Q: The site on this DUF6979 family protein is a mostly helical surface where greasy side chains lie among lysines and glutamates. How can a nanobody cover the hydrocarbon while accommodating the charges?

The target is: MKEKISNYNKYGLAAKEATLMGGNPVESWGIAVKDFESKSAKIKGCPKNAFLGLCEAGLVKGIKPVSYFKRKRENLNKKYAIKAVELLALDSNLSKNELWKKVREELSIGEKEHNSQMDVVLALWDKKLIQLK

The starting nanobody is: QVQLQESGGGLVQPGGSLRLSCTASESLSSILSMGWYRQISGKERELVARITLFADLADYSDSVKGRFTITRDNTKNTVYLQMNSLKRGDTAVYYCNARLKRNGKLQNIWGQGTQVTVSS

The predicted pose of the binder on its target:
């Protein structure tokens, strides 16, 4: 059966799977990425930190809103992800490229490519795994 | 439709402080984000600060970071902008904005504006 073309990559799928596992999202993320082809893909920080940032904010269904980071430091990936959730709540039809463009505009980020953070947000949004408080 | 009432503007000397208030006609729980924009005479309206209400996450323009703070009080349906270390370049009309989605439609709601003048 041909899979449906989606707006998100393997990191979006990893976020979805980690959410559905429940429990500790740090551990669940590790499981969701364990079969990625390379070590650099398994340890990529940007999508992981976006996912955990959403979890910390209480925006992911079934995941406790506690700190998942060892240090209290500004998490830019969390900021990107939360802004993306706001923008999707305002316009759920945004494509990945449109979403990232609007995030950059809202946060006054220059020309910068995202590193799968939008894939995480879109996967969770499309699967109805985002909850607004 | 949500209505926004700003207050707290006025005349202040350089280095002084003001606190702006923006009160919504509905609970803040029905609003996705609120913020302030300003219009300096002869220029276009520009973002100053915004708070994403469902996440308590504040964003600031570079020109005000470290000087301005946006906060909320759910019991009063109000968002505040604390403006410290004011400079003559901060002189502008400040407009409150609220973003929400109602009946599937994006709504951007604006207040009438409040004047802030920084002058000796």
């Amino acid at each position: 059966m041909k899979e449906k073309i989606s707006n998100y990559n393997k990191y979006g799928l990893a976020a979805k799977e980690a959410t559905l596992m429940g429990g500790n999202p740090v551990e669940s993320w590790g499981i969701a990425v364990k079969d990625f082809e390379s070590k650099s893909a398994k340890i990529k920080g940007c999508p992981k930190n976006a996912f955990l940032g959403l979890c910390e904010a209480g925006l992911v269904k079934g995941i406790k809103p506690v700190s998942y980071f060892k240090r209290k430091r500004e998490n830019l990936n969390k900021k990107y992800a939360i802004k993306a959730v706001e923008l999707l709540a305002l316009d759920s039809n945004l494509s990945k490229n449109e979403l990232w463009k609007k995030v950059r505009e809202e946060l006054s980020i220059g020309e910068k490519e995202h590193n799968s953070q939008m894939d995480v947000v879109l996967a969770l949004w499309d699967k109805k795994l985002i909850q607004l408080k | 439709q949500v209505q926004l009432q700003e207050s707290g503007g006025g005349l202040v000397q350089p280095g002084g402080s003001l606190r702006l208030s923006c009160t919504a006609s509905e609970s803040l729980s029905s609003i996705l984000s609120m913020g302030w924009y300003r219009q300096i005479s002869g220029k276009e309206r520009e973002l100053v600060a915004r708070i994403t209400l469902f996440a308590d996450l504040a964003d600031y323009s570079d020109s005000v970071k470290g000087r301005f703070t946006i906060t909320r009080d759910n019991t009063k349906n109000t968002v505040y902008l604390q403006m410290n270390s004011l400079k003559r370049g901060d002189t502008a009309v400040y407009y409150c904005n609220a973003r929400l989605k109602r009946n599937g439609k994006l709504q951007n709601i604006w207040g009438q504006g409040t004047q802030v003048t920084v002058s000796s």

A: It approaches with all three binding loops, the CDRs. Every structure and binding outcome here is computed, not measured. Numbering is sequential along each chain rather than by an antibody scheme, and each variant is made from the incumbent, the best design so far.

Q: Binder L57, in CDR2, rests against target K79 and I82. With L to F at position 57, is binding tighter, looser or the same?

A: About the same, as predicted, so leucine stays. The ring also reaches target K78, but binder K65 nears target K79, and their repulsion may offset any benefit.

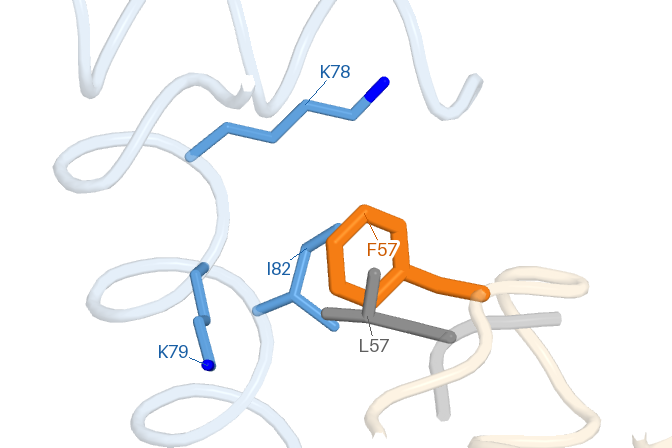
L to F at position 57, with the old side chain gray, the new one orange, and target K78, K79 and I82 blue. Throughout, dashed lines are the polar contacts of just the one model drawn; a bond that most other predictions lack is treated as absent in the text.

Q: Binder M34, in CDR1, has no steady contact, while T52, in CDR2, hydrogen-bonds to target E86. How does M to V at position 34 with T to E at position 52 rank?

A: Above the incumbent in predicted binding, and both changes carry forward. E52 touches target I82 and forms a salt bridge with K83, perhaps outweighing its closeness to negative E86. V34 makes no steady contact but could contribute indirectly.

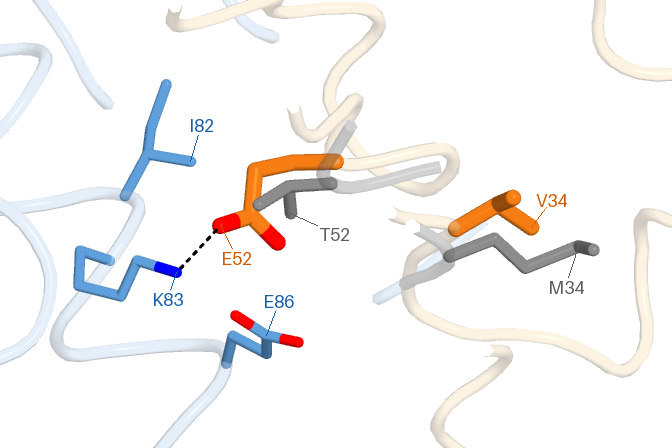
T to E at position 52 and M to V at position 34, with target I82, K83 and E86.

Q: Next come E to Q at position 52, replacing that bridging residue, and L to Y at position 106, where CDR3 meets target L90. Enhancing, neutral or detrimental?

A: Detrimental to computed affinity. Q52 hydrogen-bonds to target E86 and the I82 backbone, and Y106 still meets L90. The lost salt bridge or the bulkier tyrosine could be responsible.

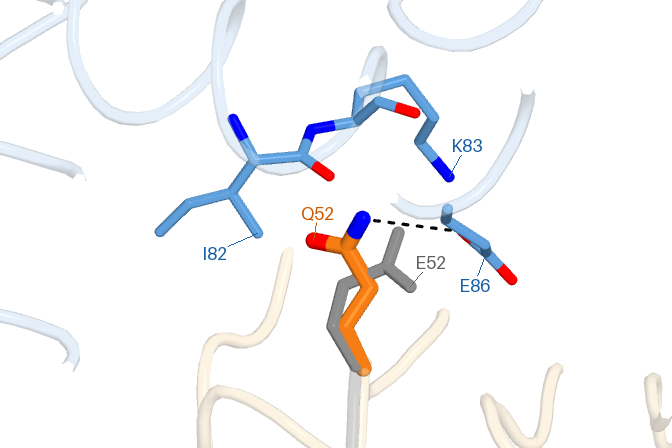
E to Q at position 52, with target I82, K83 and E86.

Q: Binder E52 pairs with target K83, and L100, in CDR3, only grazes target L90. Does E to T at position 52 with L to V at position 100 sacrifice strength?

A: Yes, predicted strength drops. Threonine recovers its hydrogen bond to target E86 but cannot form the salt bridge, a plausible cost. V100, without steady contact, may share the blame.

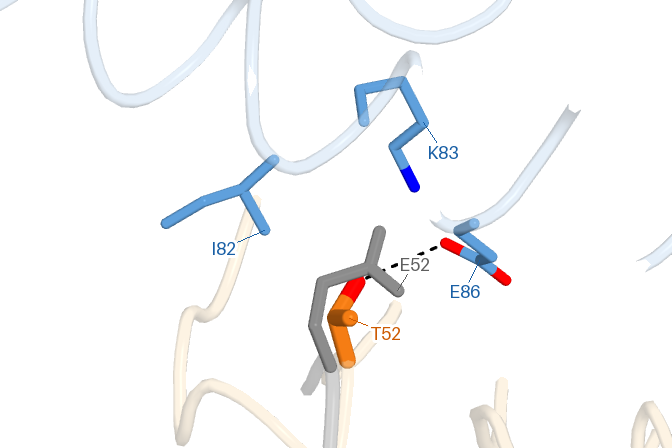
E to T at position 52, with target I82, K83 and E86.

Q: Binder S33, in CDR1, hydrogen-bonds to target E86, and L57 lies on target K79 and I82. True or false: S to N at position 33 with L to Y at position 57 weakens binding.

A: True, in the prediction. Both keep those partners and Y57 adds target K78, but binder E52 loses its salt bridge and A55 leaves target I82. The pair seems to unsettle its neighbours.

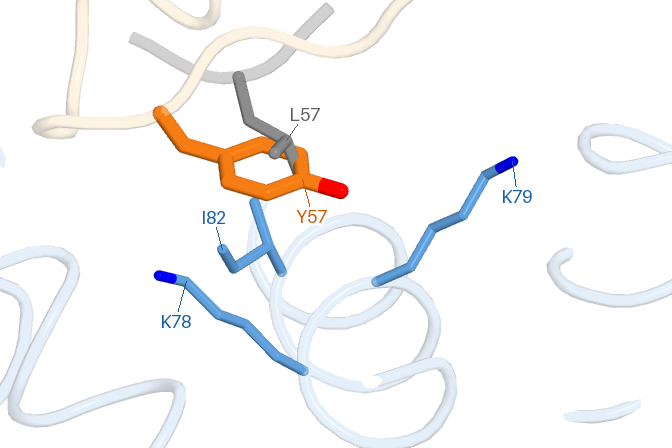
L to Y at position 57, with target K78, K79 and I82.

Q: Binder L32, in CDR1, covers target A89 and L90. Does L to V at position 32 gain affinity?

A: No, modelled affinity falls. Valine keeps both and adds target E86, but binder A55 and D59 lose their packing against target I82 and K79, respectively. The cost may therefore lie in CDR2.

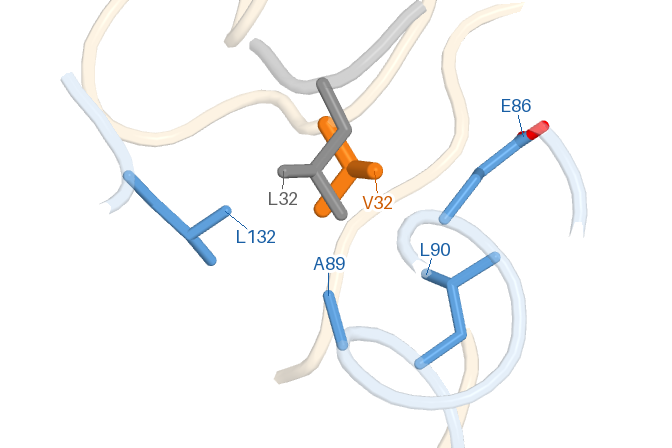
L to V at position 32, with target E86, A89, L90 and L132.

Q: Binder F54, in CDR2, nestles among target L59, I82, V85, E86 and L132, while binder L100 skims target L90. What is the verdict on F to P at position 54 with L to I at position 100?

A: Far looser, by prediction, with no reliable placement on the target. Proline removes the aromatic ring and constrains the backbone, a likely cause, though its effect is not isolated.

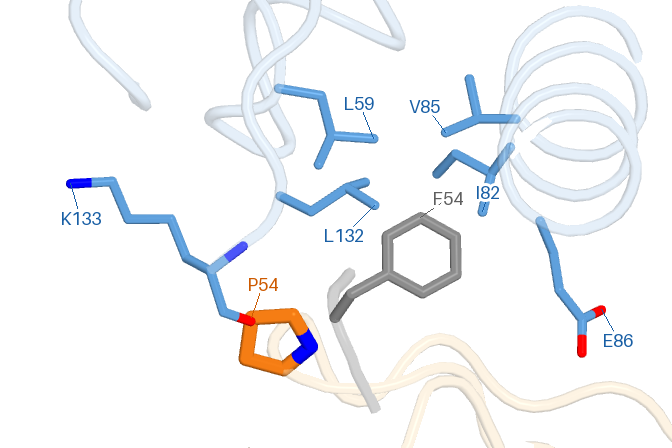
F to P at position 54, laid onto the earlier design's pose, with target L59, I82, V85 and L132.

Q: Where does L to R at position 32 rank, replacing the leucine over target A89 and L90?

A: Far below the incumbent in computed binding. No trustworthy complex emerges, but a long, charged side chain presumably suits that nonpolar patch poorly.

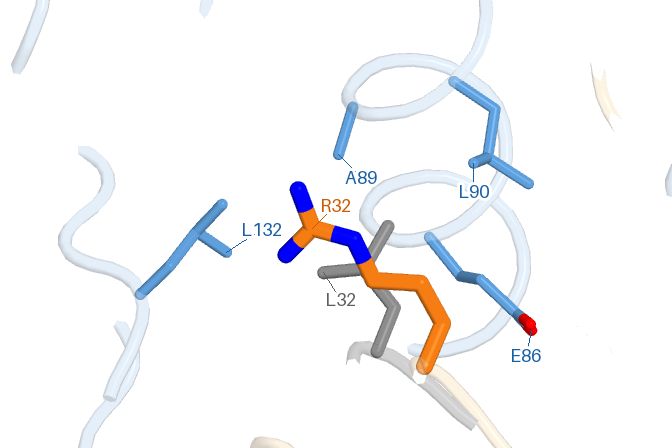
L to R at position 32, with target E86, A89, L90 and L132.

Q: Take that same leucine and binder D59, the CDR2 salt-bridge partner of target K79. How would you classify L to M at position 32 with D to W at position 59?

A: As detrimental to predicted affinity. M32 touches target E86 and A89 but not L90, and W59 trades the salt bridge for contact with target L107. Either loss could matter.

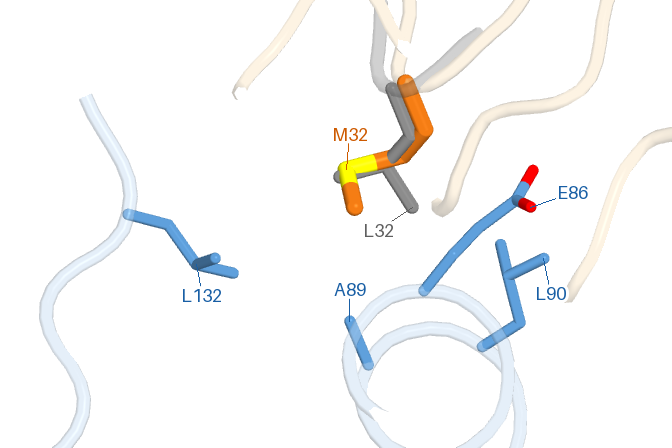
L to M at position 32, with target E86, A89, L90 and L132.

Q: Binder E52 bridges to target K83 close to E86, and L100 brushes target L90. Does E to I at position 52 with L to F at position 100 cost strength?

A: No, expected strength is roughly preserved, and the incumbent stays. I52 lies against target I82, K83 and E86, while F100 remains peripheral. Nonpolar contact and relief from repulsion may compensate for the bridge.

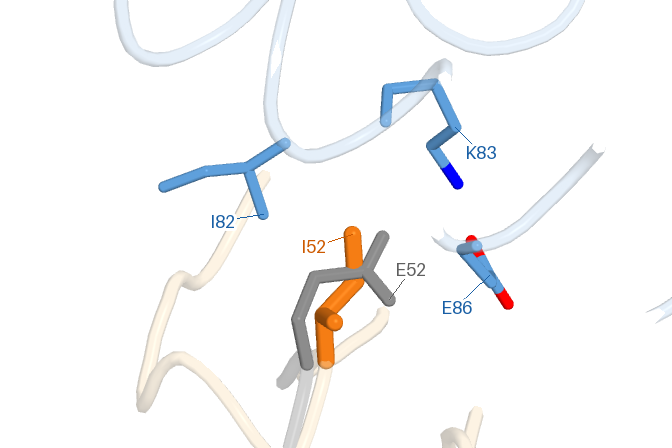
E to I at position 52, with target I82, K83 and E86.

Q: E to Y at position 52 and F to I at position 54 replace that glutamate and the ring beside target L59 and V85. True or false: this variant binds less well.

A: True, and the predicted loss is large. Its position on the target is uncertain, so crowding by tyrosine and poorer filling by isoleucine are only guesses.

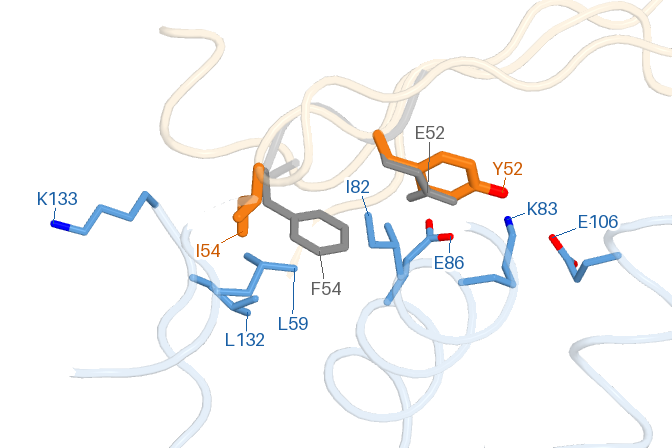
E to Y at position 52 and F to I at position 54, laid onto the earlier design's pose, with target L59, I82, K83 and E86.

Q: Binder E52 and L57 both touch target I82. Is E to I at position 52 with L to F at position 57 a gain in affinity?

A: Yes, computed affinity improves, making this the incumbent. I52 meets target I82, K83 and E86, and F57 spans target K78, K79 and I82. Binder A55 reaches target L59, and binder K65 pairs with target E74. Neither change gives a gain in its earlier setting, so they may cooperate in covering I82 and the lysines' hydrocarbon stems.

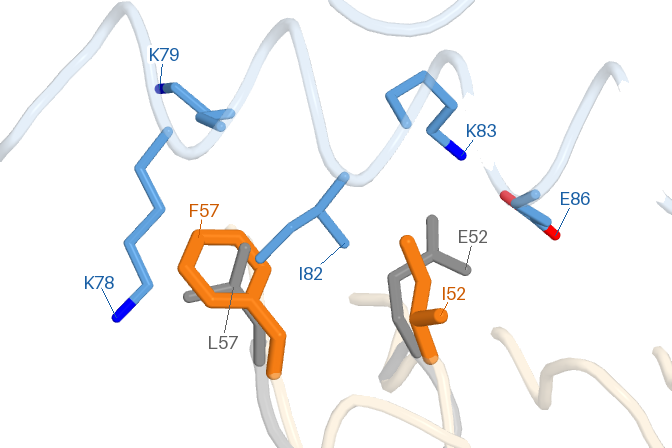
E to I at position 52 and L to F at position 57, with target K78, K79, I82, K83 and E86.

Q: Binder S33 bonds to target E86, and R50, in CDR2, sits near the similarly charged target K83. With S to N at position 33 and R to N at position 50, tighter, looser or the same?

A: Predicted to be much looser. N33 keeps the hydrogen bond, N50 hardly reaches target K83 and E86, and binder A55 slips off target I82. These contacts do not explain so large a drop.

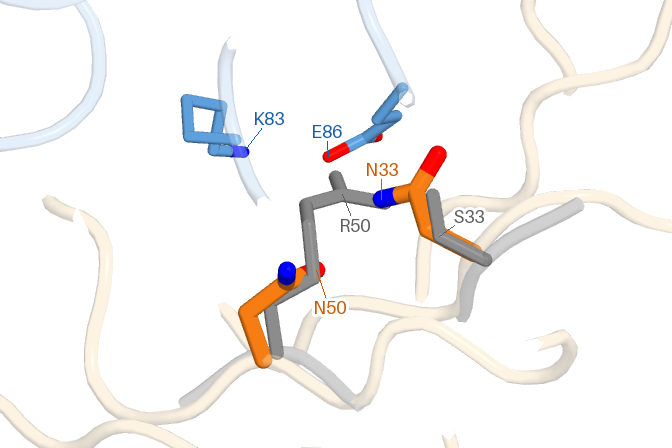
R to N at position 50 and S to N at position 33, with target K83 and E86.

Q: Binder L32 still covers target A89 and L90. How does L to V at position 32 rank against the present incumbent?

A: Above it in modelled binding, so valine is kept. V32 contacts target E86 and L90, and binder S33 now also presses against E86, though binder K65 loses its salt bridge. This time A55 and D59 lose no packing, suggesting that the remodelled CDR2 accommodates the shorter side chain.

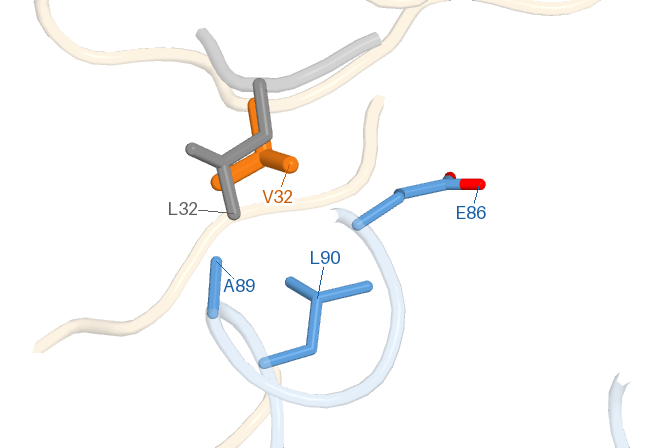
L to V at position 32, with target E86, A89 and L90.

Q: Binder F54 now touches target L59, V85, E86, L132 and K133. Is F to V at position 54 enhancing, neutral or detrimental?

A: About neutral for predicted affinity, so phenylalanine remains. Valine retains target L132 and makes a backbone-to-backbone hydrogen bond with K133, which may make up for the smaller surface.

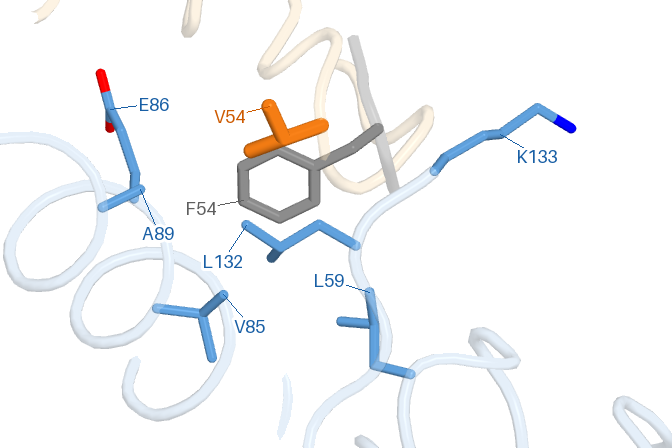
F to V at position 54, with target L59, V85, L132 and K133.

Q: Binder I52 lies on target I82, K83 and E86. R99, in CDR3, forms salt bridges with target E86 and E106 and touches L90. Does I to N at position 52 with R to I at position 99 sacrifice strength?

A: Yes, predicted strength falls steeply, and no dependable binding arrangement is found. Losing nonpolar contact and the charge pairs together is probably too much, though their shares cannot be separated.

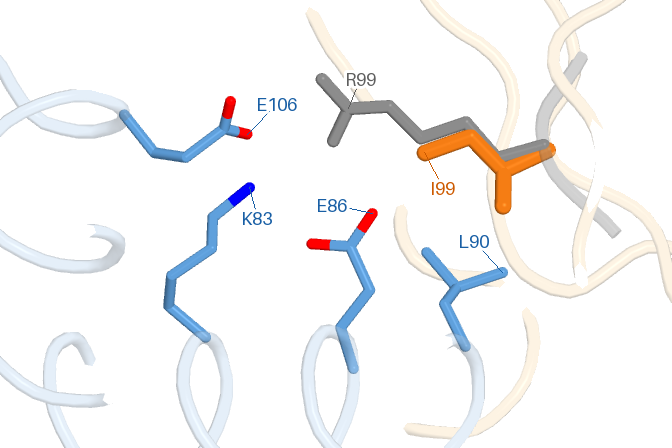
R to I at position 99, laid onto the earlier design's pose, with target K83, E86, L90 and E106.

Q: In CDR3, K101 grazes target A89, L90 and S92, and L106 leans on target L90. True or false: K to H at position 101 with L to N at position 106 weakens binding.

A: False; it is expected to bind about as well, and the incumbent stands. Both new residues hydrogen-bond to the backbone of target L90, and N106 still lies against it, so this edge seems to tolerate polar contacts.

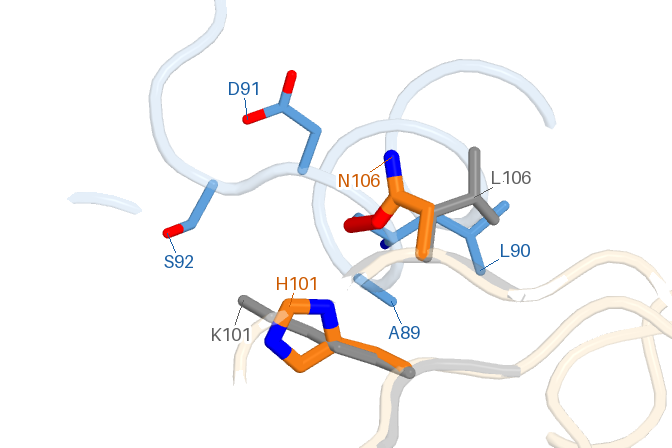
K to H at position 101 and L to N at position 106, with target A89, L90, D91 and S92.

Q: Which design comes out best overall?

A: The one carrying V32, V34, I52 and F57. It is predicted to bind far better than the start, with a confidently modelled interface.

Its sequence is: QVQLQESGGGLVQPGGSLRLSCTASESLSSIVSVGWYRQISGKERELVARIILFADFADYSDSVKGRFTITRDNTKNTVYLQMNSLKRGDTAVYYCNARLKRNGKLQNIWGQGTQVTVSS

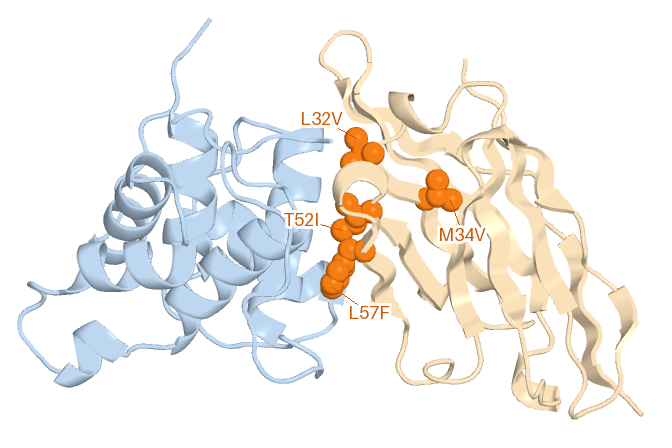
The whole final complex, with the target pale blue, the binder pale orange and side chains that differ from the start as orange spheres.

Q: What does this target want from a binder?

A: The predictions favor nonpolar cover along the target helix from K78 to L90. Binder I52 and F57 together flank target I82, F54 sits by target L59, V85 and L132, and a compact hydrophobic residue at position 32 meets target L90. Valine is preferred there only once I52 and F57 are present. Position 54 also accepts valine, and positions 101 and 106 allow polar alternatives.

They also favor keeping partners for the charges: binder S33 and R99 for target E86, R99 again for target E106, and binder D59 for target K79. Avoid arginine at position 32. On the weaker evidence of paired changes, be wary of proline at 54, asparagine at 33, tyrosine at 52 with isoleucine at 54, and replacing binder R50, D59 or R99.